# Editing a nanobody against aminopyrimidine aminohydrolase

The target is aminopyrimidine aminohydrolase from Paenibacillaceae: MTKFTDRLHEAAYTIWQASHKHPFLTELRDGTLAAERFAFYMKQDYTYLKEYAKVFAYGSIKARDLTTMGMFAKLLDSTLNMEMELHRQYAERLGIPRQELEETKPAPVTSAYTSYLLTAASAGSLAELTAALLPCTWSYCEIGAAMAAYPGARSHPFYGEWVEMYASAEFAQLNEWCMELMNRLAEGLPEGELAVLTERFVTASRFEYLFWEMAYRMEEWPV

The starting nanobody, numbered sequentially rather than by an antibody scheme, is: QVQLQESGGGLVQAGGSLRLSCAASGSSSSFAIMDWDRQAPGKQRELVATIYILGRTDYADSVKGRFTISRDNAKNTVYLQMNSLKPEDTAVYYCNAETMKVLREPESYWGQGTQVTVSS

Modelled complex:
Amino acid sequence: MTKFTDRLHEAAYTIWQASHKHPFLTELRDGTLAAERFAFYMKQDYTYLKEYAKVFAYGSIKARDLTTMGMFAKLLDSTLNMEMELHRQYAERLGIPRQELEETKPAPVTSAYTSYLLTAASAGSLAELTAALLPCTWSYCEIGAAMAAYPGARSHPFYGEWVEMYASAEFAQLNEWCMELMNRLAEGLPEGELAVLTERFVTASRFEYLFWEMAYRMEEWPV
Amino acid sequence: QVQLQESGGGLVQAGGSLRLSCAASGSSSSFAIMDWDRQAPGKQRELVATIYILGRTDYADSVKGRFTISRDNAKNTVYLQMNSLKPEDTAVYYCNAETMKVLREPESYWGQGTQVTVSS
Repeated sequence: MTKFTDRLHEAAYTIWQASHKHPFLTELRDGTLAAERFAFYMKQDYTYLKEYAKVFAYGSIKARDLTTMGMFAKLLDSTLNMEMELHRQYAERLGIPRQELEETKPAPVTSAYTSYLLTAASAGSLAELTAALLPCTWSYCEIGAAMAAYPGARSHPFYGEWVEMYASAEFAQLNEWCMELMNRLAEGLPEGELAVLTERFVTASRFEYLFWEMAYRMEEWPV
Repeated sequence: QVQLQESGGGLVQAGGSLRLSCAASGSSSSFAIMDWDRQAPGKQRELVATIYILGRTDYADSVKGRFTISRDNAKNTVYLQMNSLKPEDTAVYYCNAETMKVLREPESYWGQGTQVTVSS
């Protein structure tokens, strides 16, 4: 039986392949990424995660059973206190003052992506919310796993721990739950609604690619 | 194997200048943090200056305005320019380099030290 998440993956396949081949990620894998690009990425990703965490808060509000509500609460806590703590530690090691990290303003792509996610989360169904959030967790799992299989990437003294975090069993388990939720919510939906969910997933996948591009070019507001 | 080698120490008159270098070998990547520490006879080792990979620097109060730390990431080398030297700056100067590790304990490497003696 074909799962809805298989259909979503196929719909975004070309976009995800472009992300896998993006120079930000290939240079991170190879250990050659300039520290300035990684620092820009870490600051923008930290700012992104503040808003991404709110998507999980909306998920808790929209959940219709306590198990689902509780899992969204766990995802919220994990984002704020585990993933964002890693970002704080990386920033410290890079010499970025804590105040500078906390006061980082979103670049244009960060602003557009987080606004897209929060609109889907606040105005949409739980299914639409789930479809919009899923490329972030799922593509990072796919990228992390691919990098972990590349010789030397996970043991690299500068970037290896980033690879290890996204290749971890813990991260994979959280993503698997999100994928299972997506498949449950899609059950019995008419094709017109499935098309809306697919559009949300594809658009968020495009923003994931743009985030790598923004990070590599260190793109700020031109004005 | 990572090895750090200091150079540039020596004898200098008070008010003079000296430039220390520390080259790291055996690593294929830059270090997140590089430091200079010093230890005077009968005293505890103290941090003198720190430089991060992105260029931020921190200095001990006793050397601010007189010492400048810098690094060349391509060469995995850290420098300490010491101006307006005082007899109180007499010590063995050690370099230190740390990896980027945040999930595991950072790997830290020390040089063997170079003597700086400031005569009055």

Every structure and binding effect here is predicted by computation, not measured.

## Round 1: S30I

For the S30I variant, the predicted affinity declines. The binder's Ser30, in CDR1, only grazes target Phe158, and isoleucine makes no steady contact. Greasy bulk without a partner may be a liability, but the contacts don't really explain the drop. The starting design stays.

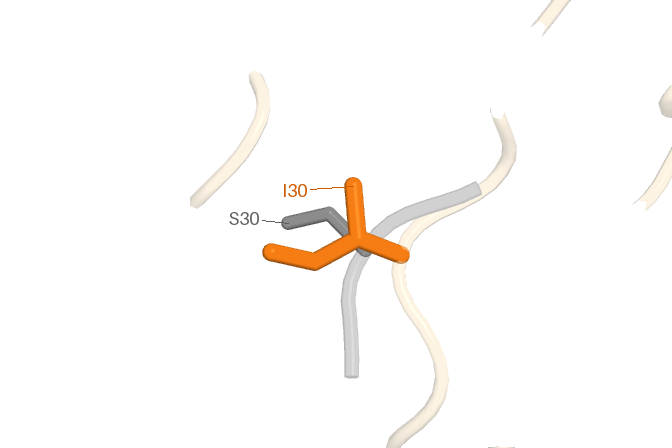
S30I, with the old side chain gray and the new one orange; target residues, blue in these close-ups, are too distant to be drawn here. Only one of the repeated predictions is pictured each time, with dashes for its possible hydrogen bonds; the text goes by what most predictions agree on, which may be fewer bonds.

## Round 2: Y52Q/M100L/R104H

What Y52Q/M100L/R104H does to predicted binding is leave it about as is. In CDR2, Tyr52 rests on target Leu94 and Gly95; glutamine keeps Gly95 and hydrogen-bonds to the target backbone at Glu92 and Arg93.

In CDR3, Leu100 keeps methionine's packing on target Tyr90, Leu94 and Phe158, loses Arg93 and adds a backbone hydrogen bond with Pro157. His104 gives up arginine's salt bridges to target Glu161 and Glu164 but still touches both, hydrogen-bonding to Glu164. Gains and losses may cancel, and the edits are dropped.

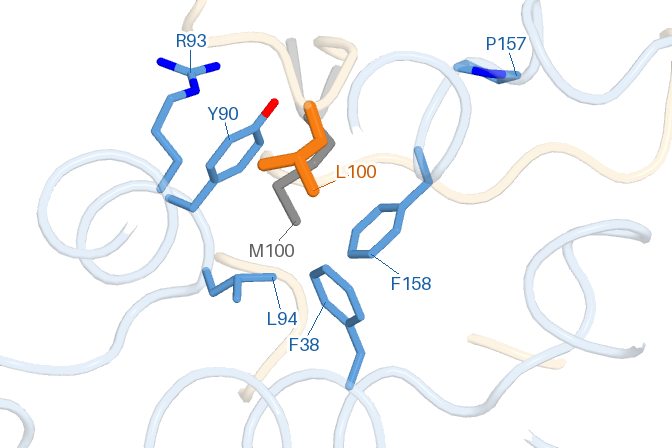
M100L among target Tyr90, Arg93, Leu94, Pro157 and Phe158.

## Round 3: K101G

The predicted affinity conferred by K101G exceeds that of the best design so far. In CDR3, Lys101 lies against target Glu161 without forming a salt bridge, whereas glycine hydrogen-bonds to it through the backbone.

Binder Thr99 also gains packing on target Pro157, Met100 a backbone hydrogen bond to Arg93, and Leu54 a contact with Ala39. Glycine's small size and flexibility probably let the loop settle closer. K101G is carried forward.

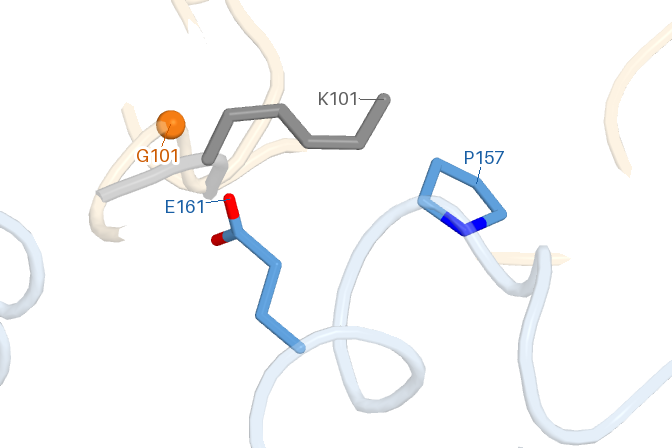
K101G beside target Pro157 and Glu161.

## Round 4: S30L/L54V/M100Y

Predicted binding under S30L/L54V/M100Y is severely impaired. The variant cannot be placed reliably, so only the old contacts are known. Binder Ser30 is peripheral, but Leu54 in CDR2 covers target Ala35, Glu36, Ala39, Leu94 and Ile96, and Met100 nestles among Tyr90, Arg93, Leu94 and Phe158.

Valine may be too short, or tyrosine too bulky, but these effects can't be separated. None of the edits is kept.

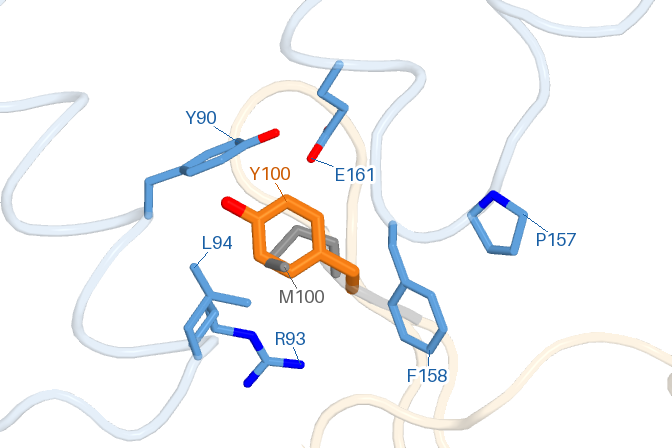
M100Y with target Tyr90, Arg93, Leu94, Pro157, Phe158 and Glu161.

## Round 5: R104G

R104G is predicted to make the binder far less potent than the best design so far. Its Arg104 hydrogen-bonds to the backbone of target Arg154, packs against Glu161 and forms a salt bridge with Glu164. Glycine retains only the backbone bond to Glu161, and binder Leu103 loses touch with target Met165.

Since histidine was tolerated in round 2, alongside other edits, this acidic patch seems to need a polar side chain that can reach it. Arg104 stays.

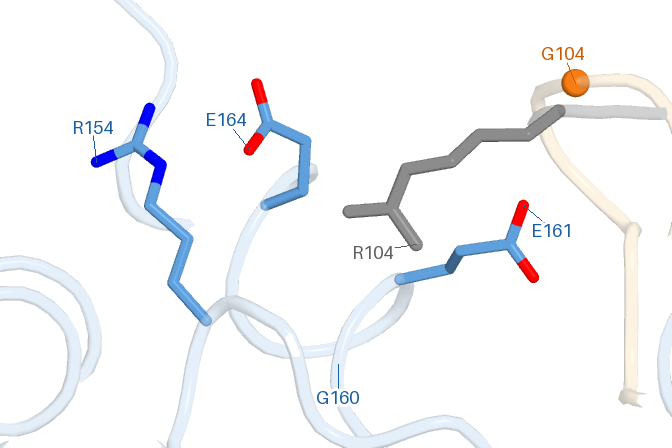
R104G near target Arg154, Gly160, Glu161 and Glu164.

## Round 6: L103R

For the L103R variant, the modelled affinity improves. In CDR3, Leu103 packs against target Leu86, Glu161, Glu164 and Met165. Arginine keeps the Leu86 packing and the backbone bond to Glu161, and adds hydrogen bonds to target Gln89 and the Met82 backbone.

Its long stem and polar tip appear to suit this mixed surface, outweighing the lost packing and the backbone bonds that go missing from binder Met100 to target Pro157 and from Gly101 to Glu161. L103R joins K101G.

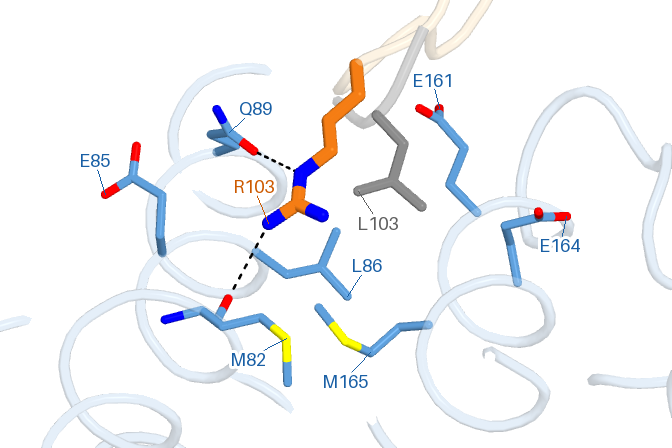
L103R among target Met82, Leu86, Gln89, Glu161, Glu164 and Met165.

## Round 7: R103V

What R103V does to predicted binding is weaken it. Valine holds on to target Glu161 but loses arginine's contacts with Met82, Leu86 and Gln89, and binder Val102 stops packing against Glu161. A short, nonpolar side chain presumably can't reach those partners, so Arg103 remains.

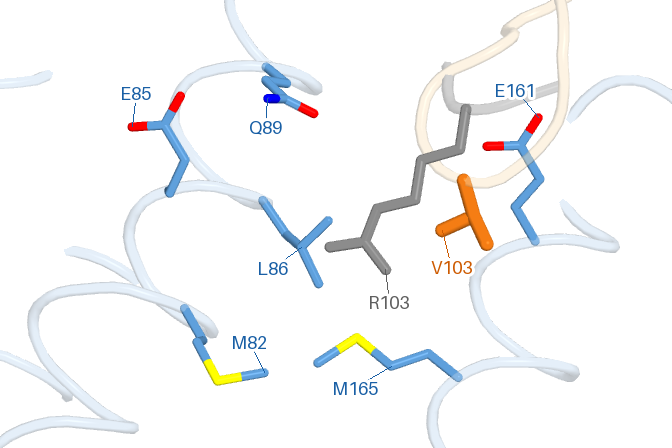
R103V with target Met82, Leu86, Gln89 and Glu161.

## Round 8: Y52V

The computed affinity conferred by Y52V trails far behind that of the best design so far. Binder Tyr52 spans target Leu94 and Gly95, while valine touches only Leu94. Binder Met100 also loses target Leu94, and Arg103 its bond to Met82. New CDR1 contacts, including with target Pro157 and Phe158, suggest the nanobody has shifted.

Glutamine still reached Gly95 in round 2, so reach may matter more than the aromatic ring. Tyr52 is retained.

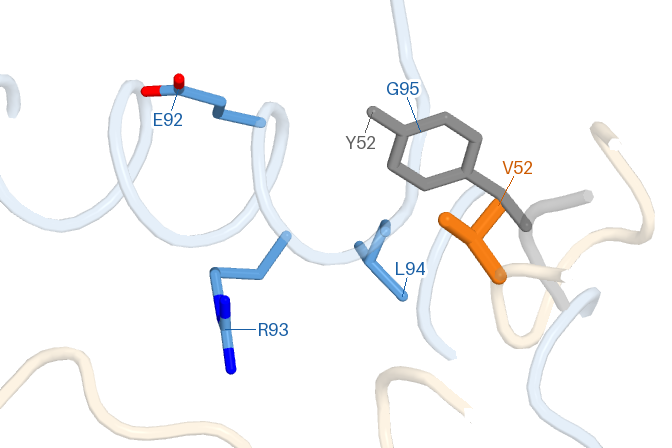
Y52V against target Glu92, Arg93, Leu94 and Gly95.

## Round 9: S29L/I53V/G101R

Under S29L/I53V/G101R, modelled binding is greatly impaired. In CDR1, Ser29 brushes target His156, Pro157 and Phe158, and leucine finds no lasting partner. In CDR2, Ile53 bridges target Ala35 and Phe158, while valine touches Leu94 instead.

Binder Arg101 gains a salt bridge to target Glu161, and Phe31 moves onto His156, Phe158 and Tyr159, but Tyr52 and Leu54 lose packing. The new salt bridge apparently can't compensate for a displaced CDR2, whichever edit displaces it. The set is discarded.

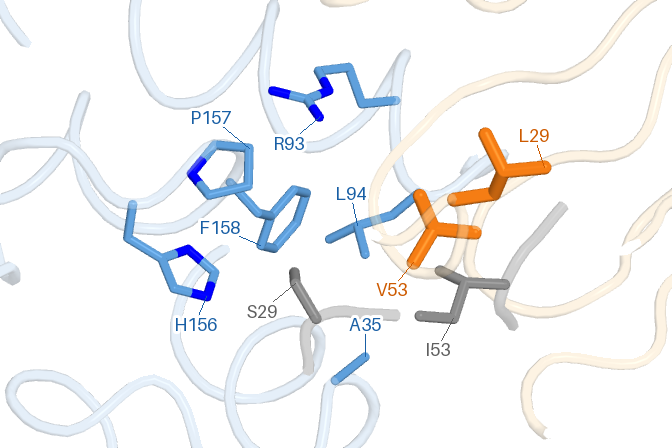
I53V and S29L with target Ala35, Leu94, His156, Pro157 and Phe158.

## Round 10: S29D/Y52S/V102E

S29D/Y52S/V102E is expected to leave the binder much less potent than the best design so far. No trustworthy complex emerges. Binder Ser29 has only glancing contacts to lose, but serine at 52 removes the ring covering target Leu94 and Gly95.

In CDR3, Val102 packs against target Gln89, Tyr90 and Glu161, so glutamate would put like charges side by side. Either of these last two edits could be costly, and all three are dropped.

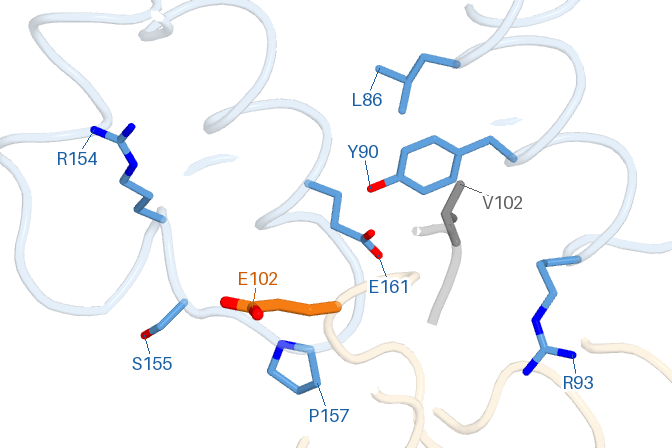
V102E, laid onto the earlier design's pose, near target Leu86, Tyr90, Arg93 and Glu161.

## Round 11: R103Y

For the R103Y variant, the predicted affinity falls sharply. Tyrosine lies against target Glu161, Glu164 and Met165, abandoning arginine's contacts with Met82, Leu86 and Gln89. Despite some gains elsewhere, binder Arg104 loses its backbone bond to target Glu161, and Pro106 its packing on Arg93.

Leucine touched the same residues as tyrosine but also reached Leu86, so the rigid ring probably fits badly and disturbs CDR3. Arg103 is kept.

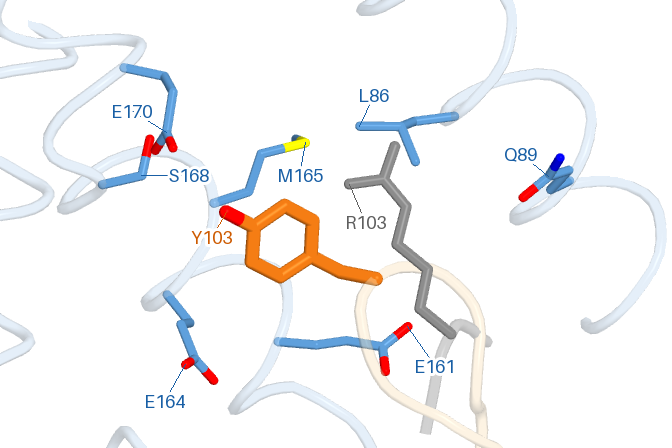
R103Y among target Leu86, Gln89, Glu161, Glu164 and Met165.

## Round 12: Y52R/R56A/R104A

What Y52R/R56A/R104A does to computed binding is weaken it drastically. The binder's placement becomes too uncertain to read new contacts. Its Tyr52 and Arg56, both in CDR2, had rested on target Gly95, and Arg104 had reached Arg154 and Glu161.

Alanine at 104 strips the side chain much as glycine did, making it a likely contributor, though it isn't isolated here. Nothing is carried forward.

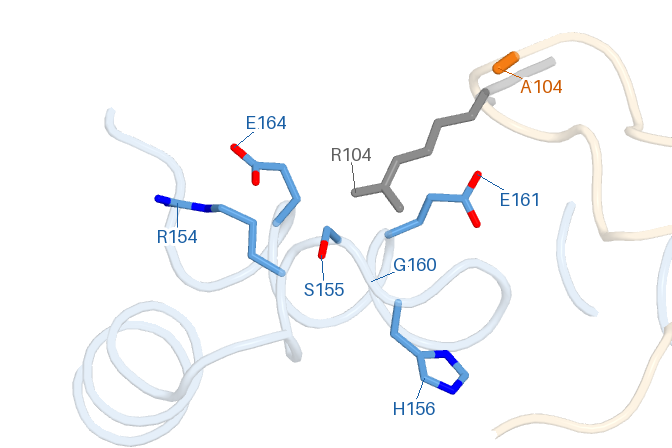
R104A near target Arg154, Glu161 and Glu164.

## Round 13: M100Y/V102I/R104A

The predicted affinity conferred by M100Y/V102I/R104A is far below that of the best design so far. Again there is no dependable pose. Binder Met100 and Val102 both pack against target Tyr90, and enlarging them could crowd that spot, while Ala104 can't reproduce arginine's bond to target Arg154. The individual costs are unknown, and the edits are dropped.

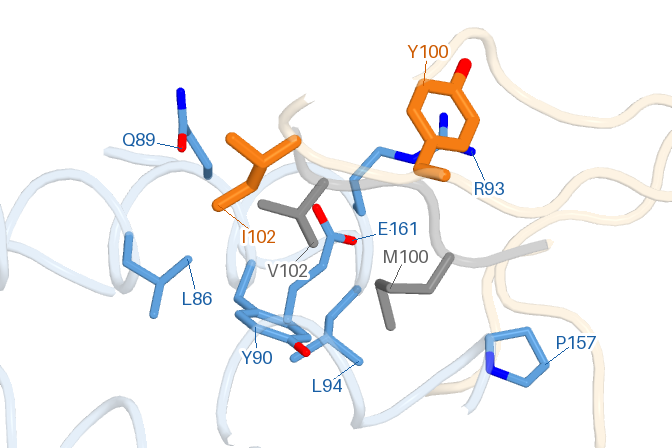
M100Y and V102I, laid onto the earlier design's pose, with target Gln89, Tyr90, Arg93, Leu94 and Glu161.

## Round 14: I53Y

Modelled binding under I53Y is impaired. Tyrosine touches target Ala35 and Phe158 just as isoleucine does, and binder Ile33 gains a contact with target Arg93. However, binder Leu54 loses target Ala39 and Ile96, suggesting that the larger ring nudges its neighbor out of place. Ile53 stays.

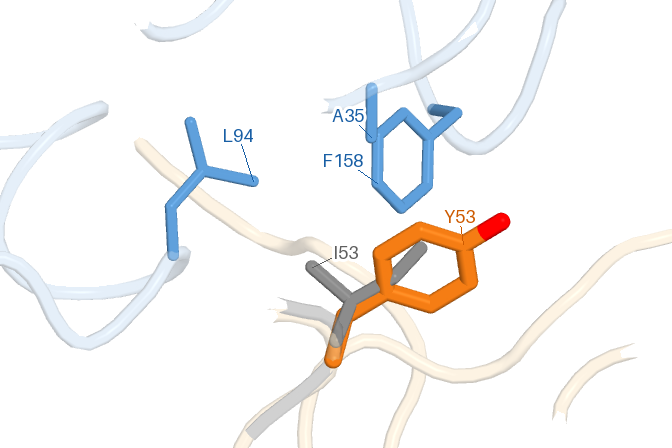
I53Y with target Ala35, Leu94 and Phe158.

## Round 15: S28I/S30I/S108N

S28I/S30I/S108N is predicted to make the binder more potent than the best design so far. In CDR1, where the serines made little or no contact, Ile28 now packs against target Pro157 and Ile30 against Phe158. Binder Met100 regains its backbone bond with target Pro157. Position 108, in CDR3, has no steady contact before or after.

Nonpolar side chains plausibly suit these two target rings. Yet S30I alone hurt in round 1, so its value seems to depend on the surrounding sequence, and no single edit gets the credit. All three are kept.

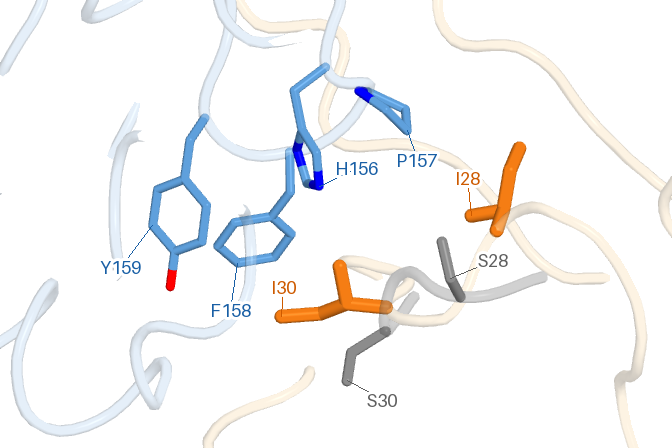
S28I and S30I beside target His156, Pro157, Phe158 and Tyr159.

## Round 16: I53P

For the I53P variant, the computed affinity drops steeply. Proline leaves isoleucine's partners, target Ala35 and Phe158, for Leu94, and binder Phe31 moves onto them instead. Binder Ile30 loses target Phe158, Leu54 loses Ala39, and Thr99 loses its backbone bond to Arg93. Short and conformationally restricted, proline probably reshapes CDR2 and shifts the interface. It is not kept.

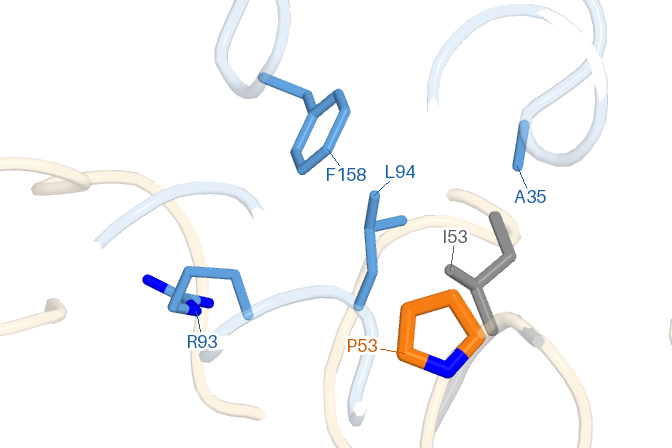
I53P with target Ala35, Arg93, Leu94 and Phe158.

## What this target wants from a binder

The best design overall carries S28I/S30I/K101G/L103R/S108N. Its interface is modelled with confidence, and it is predicted to bind far better than the starting nanobody.

Its sequence is: QVQLQESGGGLVQAGGSLRLSCAASGSISIFAIMDWDRQAPGKQRELVATIYILGRTDYADSVKGRFTISRDNAKNTVYLQMNSLKPEDTAVYYCNAETMGVRREPENYWGQGTQVTVSS

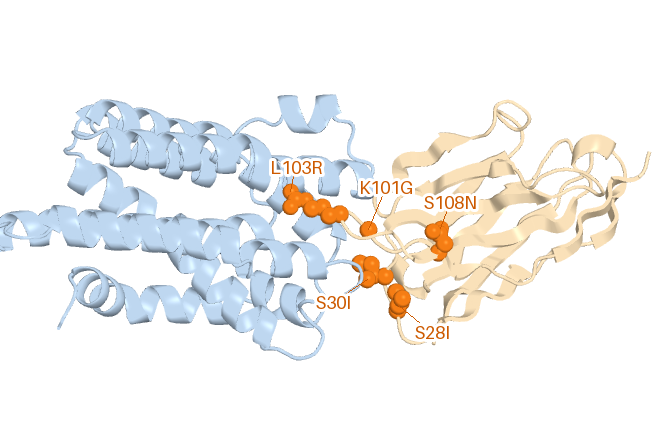
The final complex, with the target pale blue, the binder pale orange and the side chains that differ from the start as orange spheres.

In CDR3, the predictions favor moderately sized nonpolar residues at 100 and 102 against target Tyr90, and glycine at 101. Position 103 does best with arginine, reaching target Met82, Leu86 and Gln89. Position 104 appears to need a polar side chain, such as arginine, facing target Glu161 and Glu164. Binder Glu98 pairs with target Arg93, though it was never varied.

In CDR2, they favor a side chain at 52 long enough to reach target Gly95, isoleucine at 53 between Ala35 and Phe158, and the original Leu54 against Ala39, Leu94 and Ile96. In CDR1, isoleucines at 28 and 30 cover target Pro157 and Phe158, with a predicted benefit seen only in combination with each other and S108N.

The predictions argue against valine at binder position 52, tyrosine or proline at 53, valine or tyrosine at 103, and removing the side chain at 104. Tyrosine at 100 and glutamate at 102 also look risky, but were only tried alongside other edits.